Client: The target is small ribosomal subunit protein uS10, and the site combines a helix, strands and loops, with hydrophobic side chains lying among polar and acidic ones. How does a binder cover the greasy parts while satisfying the polar groups it takes away from water?

The target sequence is: MGKQKIRIKLKGFDHKVLDQSAQQIVEALERTGAVISGPVPLPTQIKKYSVIRASFIDKDSQEQFEVRTHKRLIDIVETTSKTIDSLTSLNMPAGVSIDIKL

The starting nanobody is: QVQLVESGGGLVQAGGSLRLSCAASGRTDSIFLMAWFRRAPGKEREFVAAIFWEPDPTYYTDSVKGRFTISRDHAKNTVSLQMNSLRPEDTAVYYCAALGRKVSYGGAFNSWGQGTRVTVSA

Folding the sequences together gives this model.
């Protein structure tokens, strides 16, 4: 059986920033000899909000907003000691959130 | 945020042993792995050893395999590096690092200690 698999979930509000970050992470990890799967898009989370304008007291004149959270998945299928070094040296760009699991 | 404090460095003769400790405090329930790195004078930082937090497999750089052992104490949130059969080339400042499981937008992904000096005399 191979080494531990590591799953990295990336989230962000700006899909361009998210894709650039995902690519940078994949490139850094591949240089260490790791076997990488992804980045793979996951379903976008959409939340909708309604607000009432202060100038109008009419429910039909409410403004609506969407907040979209884009997600990407990267799996490290095989790790090396250099891969661990690379993971501990990663810097997070603003606008991206990471969740790492075994 | 996780704060890391190293201890246990010092002067030892070649062939001797030292045990380094790294105490973690703060949000220690979010740690994914902990690792030791070292920096010798005039050289780049080098990975030494790592231990994962949940299942706790270990990883070592080739030059320390069989001589160094990384272990952890869950009750005290500490990670130790037992260094045996020390050589002059092991002389360095040793740094403890922790990699967090989650990083919120713009937050820190890893934490580093201040370092502890190990000197191995011939």

Consultant: We can compare mutants one at a time with the template, meaning the best design so far. All structures and outcomes here are computed from predicted interfaces, and none is measured. Numbering runs sequentially along each chain and follows no antibody scheme.

Client: What happens with Phe32 to Leu, in the binder's CDR1?

Consultant: It is predicted to be tolerated, and the template stays as it is. The phenyl ring lies against the target's Ile6, Ile100, Lys101 and Leu102. The smaller leucine reaches only Ile100 and Leu102, and binder Phe37 also loses touch with target Asp85. Partial hydrophobic cover seems to be enough here.

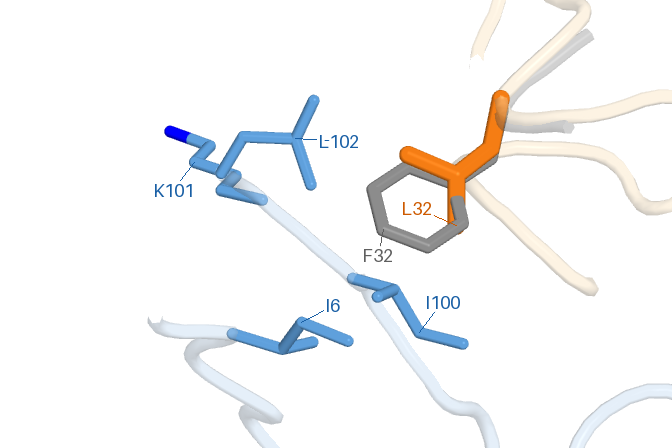
Phe32 to Leu, with the old side chain in gray, the new one in orange, and target Ile6, Ile100, Lys101 and Leu102 in blue. Only one of the repeated predictions is pictured each time, with dashes for its possible hydrogen bonds; the text counts only contacts that most of the models share.

Client: And next door, Leu33 to Gly?

Consultant: That mutant ranks far lower and is set aside. Leu33 rests on Ile84 of the target helix, whereas with glycine the model cannot place the binder reliably, so there are no new contacts to read. Removing the side chain may leave a hydrophobic gap, loosen CDR1, or both.

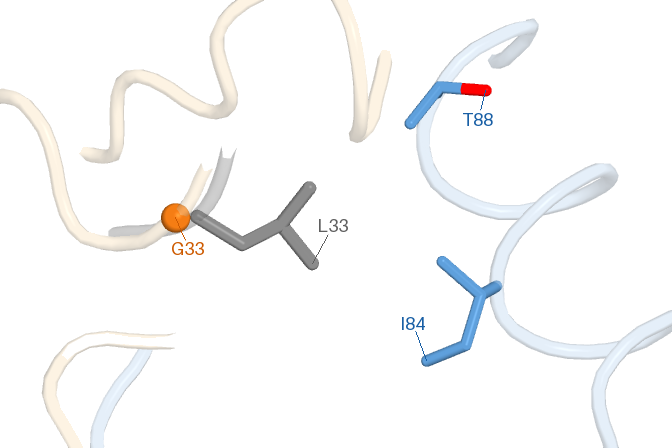
Leu33 to Gly, laid onto the earlier design's pose, with target Ile84 and Thr88.

Client: What about Phe109 to Leu, in CDR3?

Consultant: This edit is predicted to stabilize the complex, and the mutant becomes the template. Phenylalanine meets target Leu90, Ile98 and Ile100, and leucine keeps Leu90 and Ile98. Further along the loop, binder Tyr105 gains backbone hydrogen bonds with target Gly95, Val96 and Ser97, while giving up its packing against Gly12 and Val96. Binder Val103 loses its bond to Ser97. A smaller hydrophobe may let CDR3 settle into better backbone pairing.

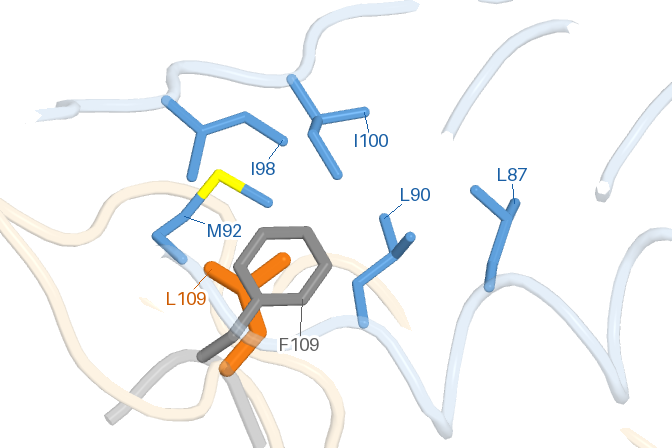
Phe109 to Leu, with target Leu87, Leu90, Met92, Ile98 and Ile100.

Client: How does Arg101 to Ala fare, in the same loop?

Consultant: It ranks level with the template and is not kept. Arginine forms a salt bridge with target Asp99, and its backbone hydrogen-bonds to that of Ile100. Alanine preserves only the backbone bond, and the bridge from binder Arg45 to target Asp85 goes too. These charge pairs appear to add little, perhaps because water competes for them.

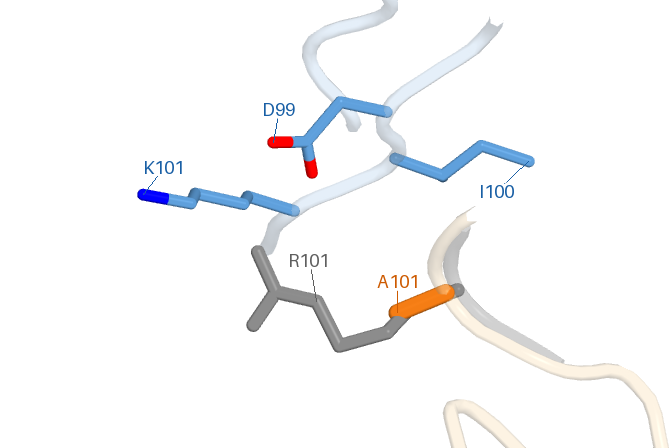
Arg101 to Ala, with target Asp99, Ile100 and Lys101.

Client: What does Phe32 to Leu do now that Leu109 is present?

Consultant: Again the ranking hardly moves, so Phe32 stays. Leucine lets go of target Ile6 and Lys101 but holds Ile100 and Leu102, and binder Arg101 now leans on Ile100 as well. In both backgrounds, an aliphatic side chain can stand in for the ring.

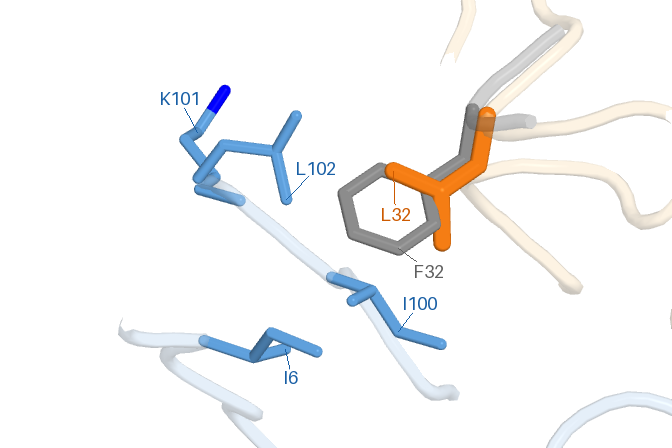
Phe32 to Leu, with target Ile6, Ile100, Lys101 and Leu102.

Client: And Pro55 to Ala, in CDR2?

Consultant: It is predicted to be advantageous and is carried forward. Proline sits against target Leu102, while alanine only grazes Leu102 and Gln4. Around it, binder Phe52 gains contact with Gln4 as Pro57 loses it, and Tyr59 spreads onto target Thr80 and Ser81. Framework residues Phe37 and Arg45 lose their contacts with target Asp85. Since alanine itself contributes so little, the benefit may come from releasing proline's backbone constraint and letting the nearby aromatic rings fit better.

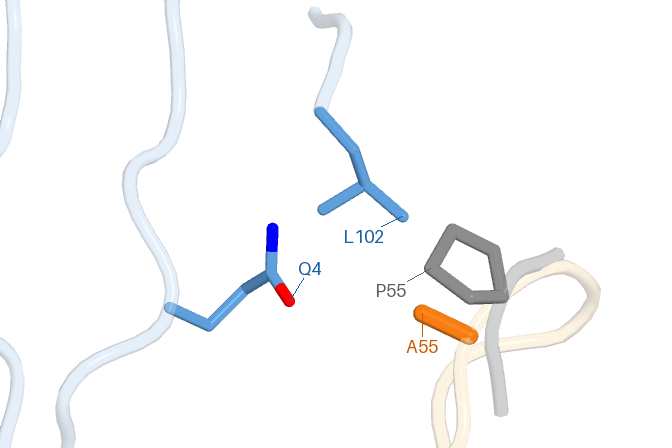
Pro55 to Ala, with target Gln4 and Leu102.

Client: Back in CDR3, what comes of Tyr105 to Ile?

Consultant: By the model, that mutant is less likely to bind, so tyrosine stays. Tyr105 lies against target Phe13 and Gly95, with backbone hydrogen bonds to Gly95, Val96 and Ser97. Isoleucine merely brushes Val96 and Ser97, and the backbone bond between binder Leu109 and target Leu90 also disappears. A side chain branched so near the main chain may not suit this loop's shape.

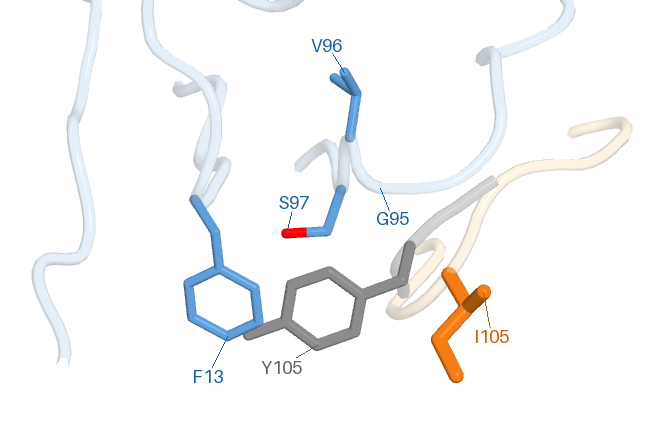
Tyr105 to Ile, with target Phe13, Gly95, Val96 and Ser97.

Client: What about Arg101 to Ala on the template that carries Ala55?

Consultant: The prediction is neutral once more, and the template is unchanged. The salt bridge to target Asp99 vanishes while the main-chain bond to Ile100 persists. That supports the idea that this position works chiefly through its backbone.

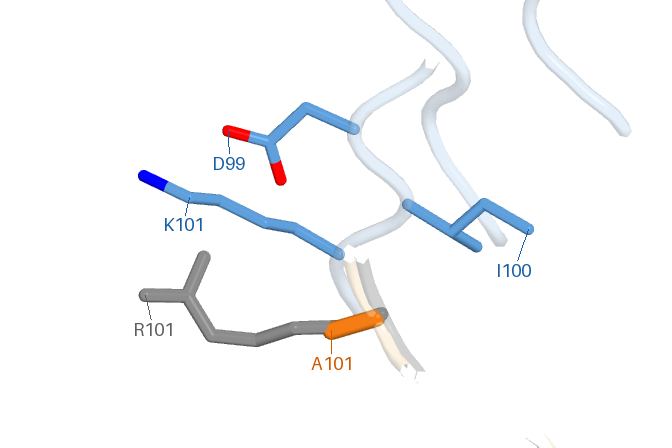
Arg101 to Ala, beside target Asp99, Ile100 and Lys101.

Client: And Gly107 to Met, also in CDR3?

Consultant: It is predicted to destabilize the complex and is dropped. Glycine pairs with the backbone of target Met92, but methionine finds no lasting contact. Binder Tyr105 also loses its hydrogen bonds to target Gly95, Val96 and Ser97. Glycine allows close approaches and backbone angles that other residues resist, so a long side chain here probably distorts the neighbouring stretch.

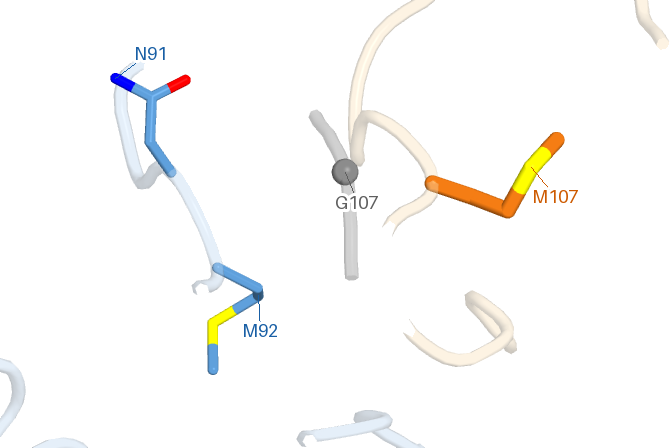
Gly107 to Met, with target Asn91 and Met92.

Client: How about the adjacent position, Ala108 to Ser?

Consultant: This mutant ranks about the same and is not adopted. Alanine's backbone hydrogen-bonds to target Asn91, whereas serine only skims Leu90 and Asn91. Binder Leu109 loses its backbone bond to Leu90 as well. The contacts do not explain why these losses go unpenalized.

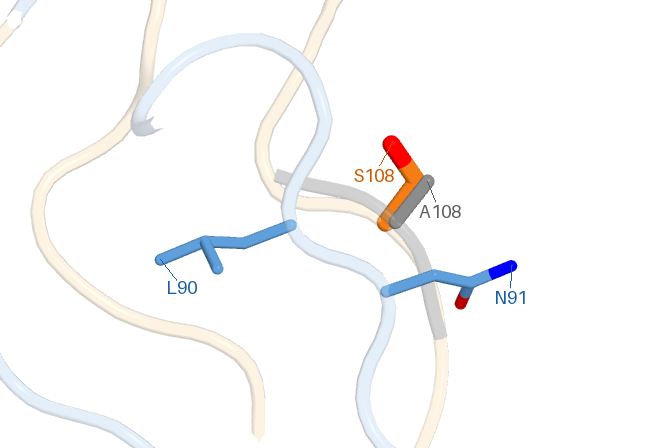
Ala108 to Ser, with target Leu90 and Asn91.

Client: What does Lys102 to His do, earlier in CDR3?

Consultant: It is predicted to be tolerated, with no gain, so lysine stays. Lysine rests alongside target Asp99. Histidine keeps that contact and adds hydrogen bonds to Asp99 and the backbone of Ile98, but binder Arg101 loses its salt bridge to Asp99. One set of polar interactions may simply replace another.

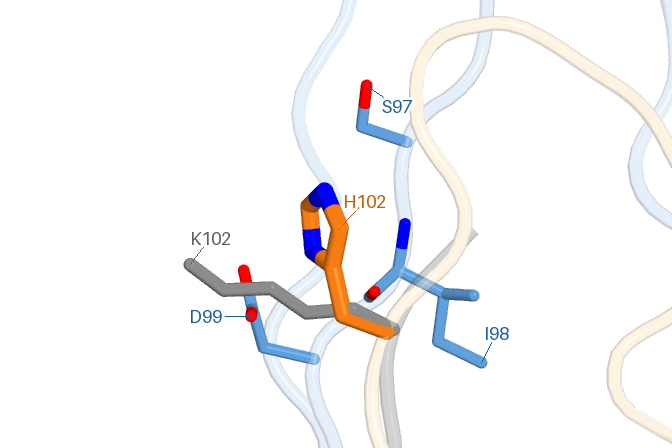
Lys102 to His, with target Ser97, Ile98 and Asp99.

Client: And Tyr105 to Asp?

Consultant: The ranking is essentially unchanged, and the template keeps tyrosine. The contact with target Phe13 and the bonds to Val96 and Ser97 are gone, as is the bridge from binder Arg101 to target Asp99. Aspartate does, however, hydrogen-bond to the backbone of Gly95. So the aromatic ring appears dispensable, and isoleucine's penalty may reflect its shape or its failure to keep any hydrogen bond here.

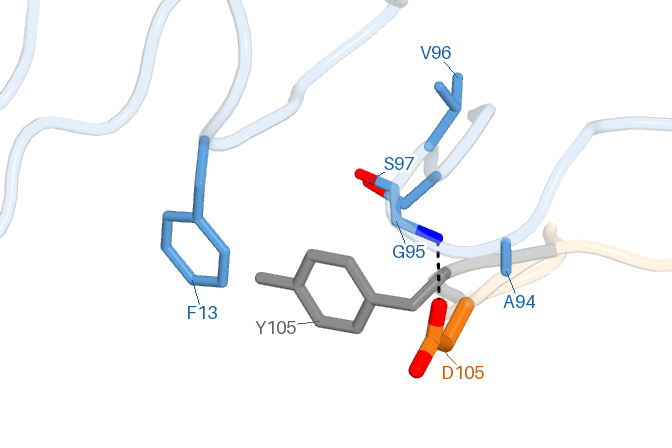
Tyr105 to Asp, with target Phe13, Ala94, Gly95, Val96 and Ser97.

Client: What about Asn110 to Asp, toward the end of CDR3?

Consultant: It ranks neither higher nor lower and is not retained. Asparagine hydrogen-bonds to the backbone of target Thr88. Aspartate, whose side chain has no hydrogen to donate, just rests against that residue. Binder Arg101 and Lys102 also lose their interactions with target Asp99, and Ala108 its bond to Asn91. Nothing in the contacts shows what compensates.

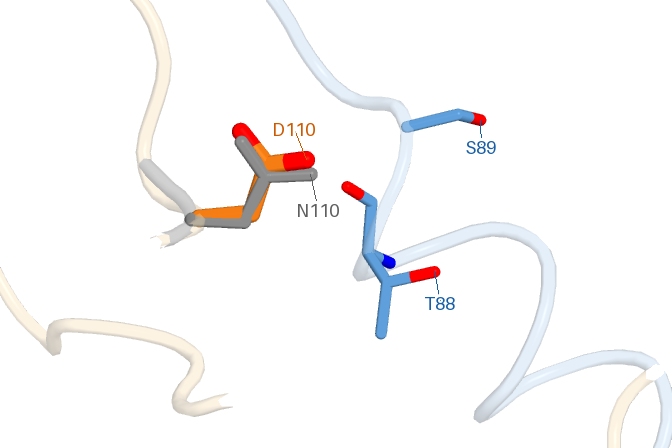
Asn110 to Asp, with target Thr88 and Ser89.

Client: How does Lys102 to Asp come out?

Consultant: By the model it is about as likely to bind as the template, which stands. The edit replaces lysine's contact with target Asp99 by a nearby like charge, and binder Arg101 loses its salt bridge there. Repulsion would be a reasonable expectation, but water may screen it. Lysine, histidine and aspartate all rank alike at this position.

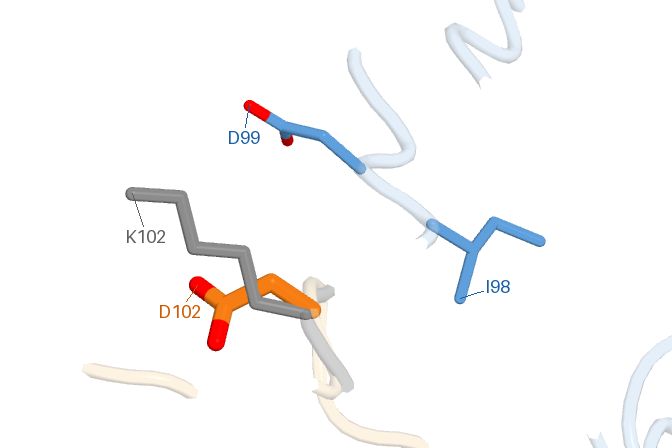
Lys102 to Asp, with target Ile98 and Asp99.

Client: And its neighbour, Val103 to Tyr?

Consultant: That edit is predicted to be damaging, so valine stays. Valine nestles against target Ile98 and pairs with its backbone. Tyrosine does the same and reaches Met92 too, but binder Tyr105 loses its bonds to target Gly95 and Ser97, and Gly106 its bond to target Val96. The bulky ring seems to gain its extra contact by pushing the following residues out of position.

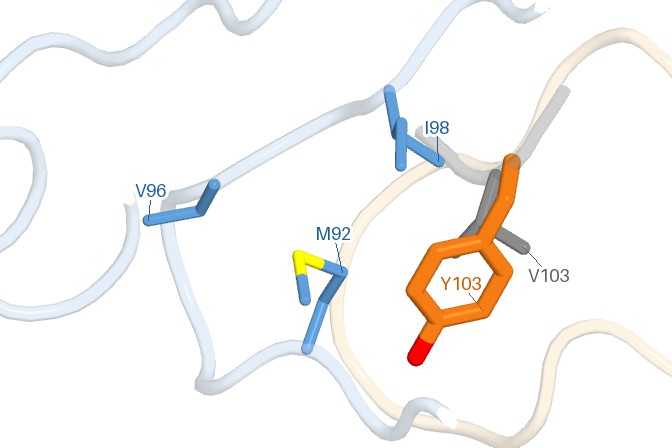
Val103 to Tyr, with target Met92, Val96 and Ile98.

Client: What happens with Asn110 to Thr?

Consultant: The mutant ranks higher and becomes the template. Threonine hydrogen-bonds to the backbone of target Thr88 just as asparagine does, so the contacts alone do not account for the gain. Its shorter, less flexible side chain might make that bond at a lower cost in mobility.

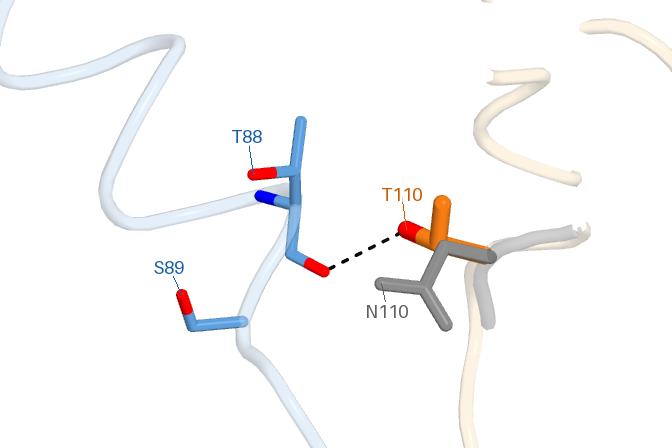
Asn110 to Thr, with target Thr88 and Ser89.

Client: Which design is best overall?

Consultant: The one combining Phe109 to Leu, Pro55 to Ala and Asn110 to Thr. It ranks far higher than the start, and its interface is predicted with confidence.

Its sequence is: QVQLVESGGGLVQAGGSLRLSCAASGRTDSIFLMAWFRRAPGKEREFVAAIFWEADPTYYTDSVKGRFTISRDHAKNTVSLQMNSLRPEDTAVYYCAALGRKVSYGGALTSWGQGTRVTVSA

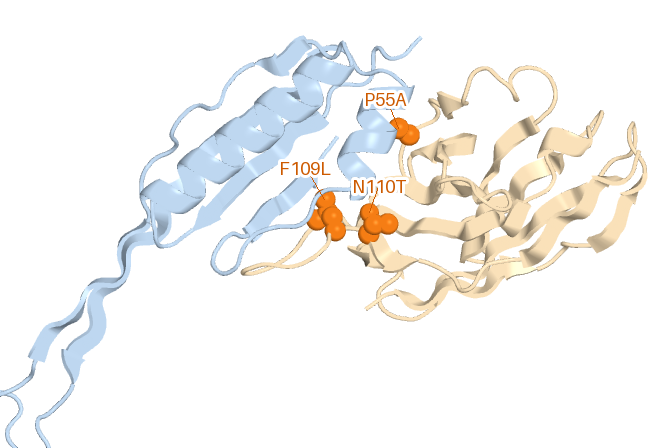
The whole final complex, with the target in pale blue, the binder in pale orange, and the side chains that differ from the start as orange spheres.

Client: So what does this target want from a binder?

Consultant: The predictions favor a CDR3 that satisfies the target's polar backbone with its own. Binder Arg101 pairs with target Ile100, Val103 with Ile98, Tyr105 with Gly95 and Val96, Gly106 with Val96, Gly107 with Met92, and Leu109 with Leu90. The side chains that suit this path are a compact valine at 103, glycine at 107, and leucine at 109, which in the final model touches target Leu90, Ile98 and Ile100. Tyrosine or aspartate serves at 105, and threonine is preferred at 110, facing target Thr88.

They also favor hydrophobic cover beside that loop. Binder Leu33 on target Ile84 is the one to preserve, while position 32 accepts phenylalanine or leucine, and alanine outranks proline at 55. Binder Phe52 and Tyr59 also cover Ile84, and Phe37, Phe47 and Leu99 meet the same helix, though no mutant tests them. Changing charges at binder positions 101 and 102 makes little predicted difference. What the predictions disfavor is stripping the side chain from position 33, placing isoleucine at 105, or adding bulk at 103 or 107, where it costs CDR3 some of its backbone hydrogen bonds.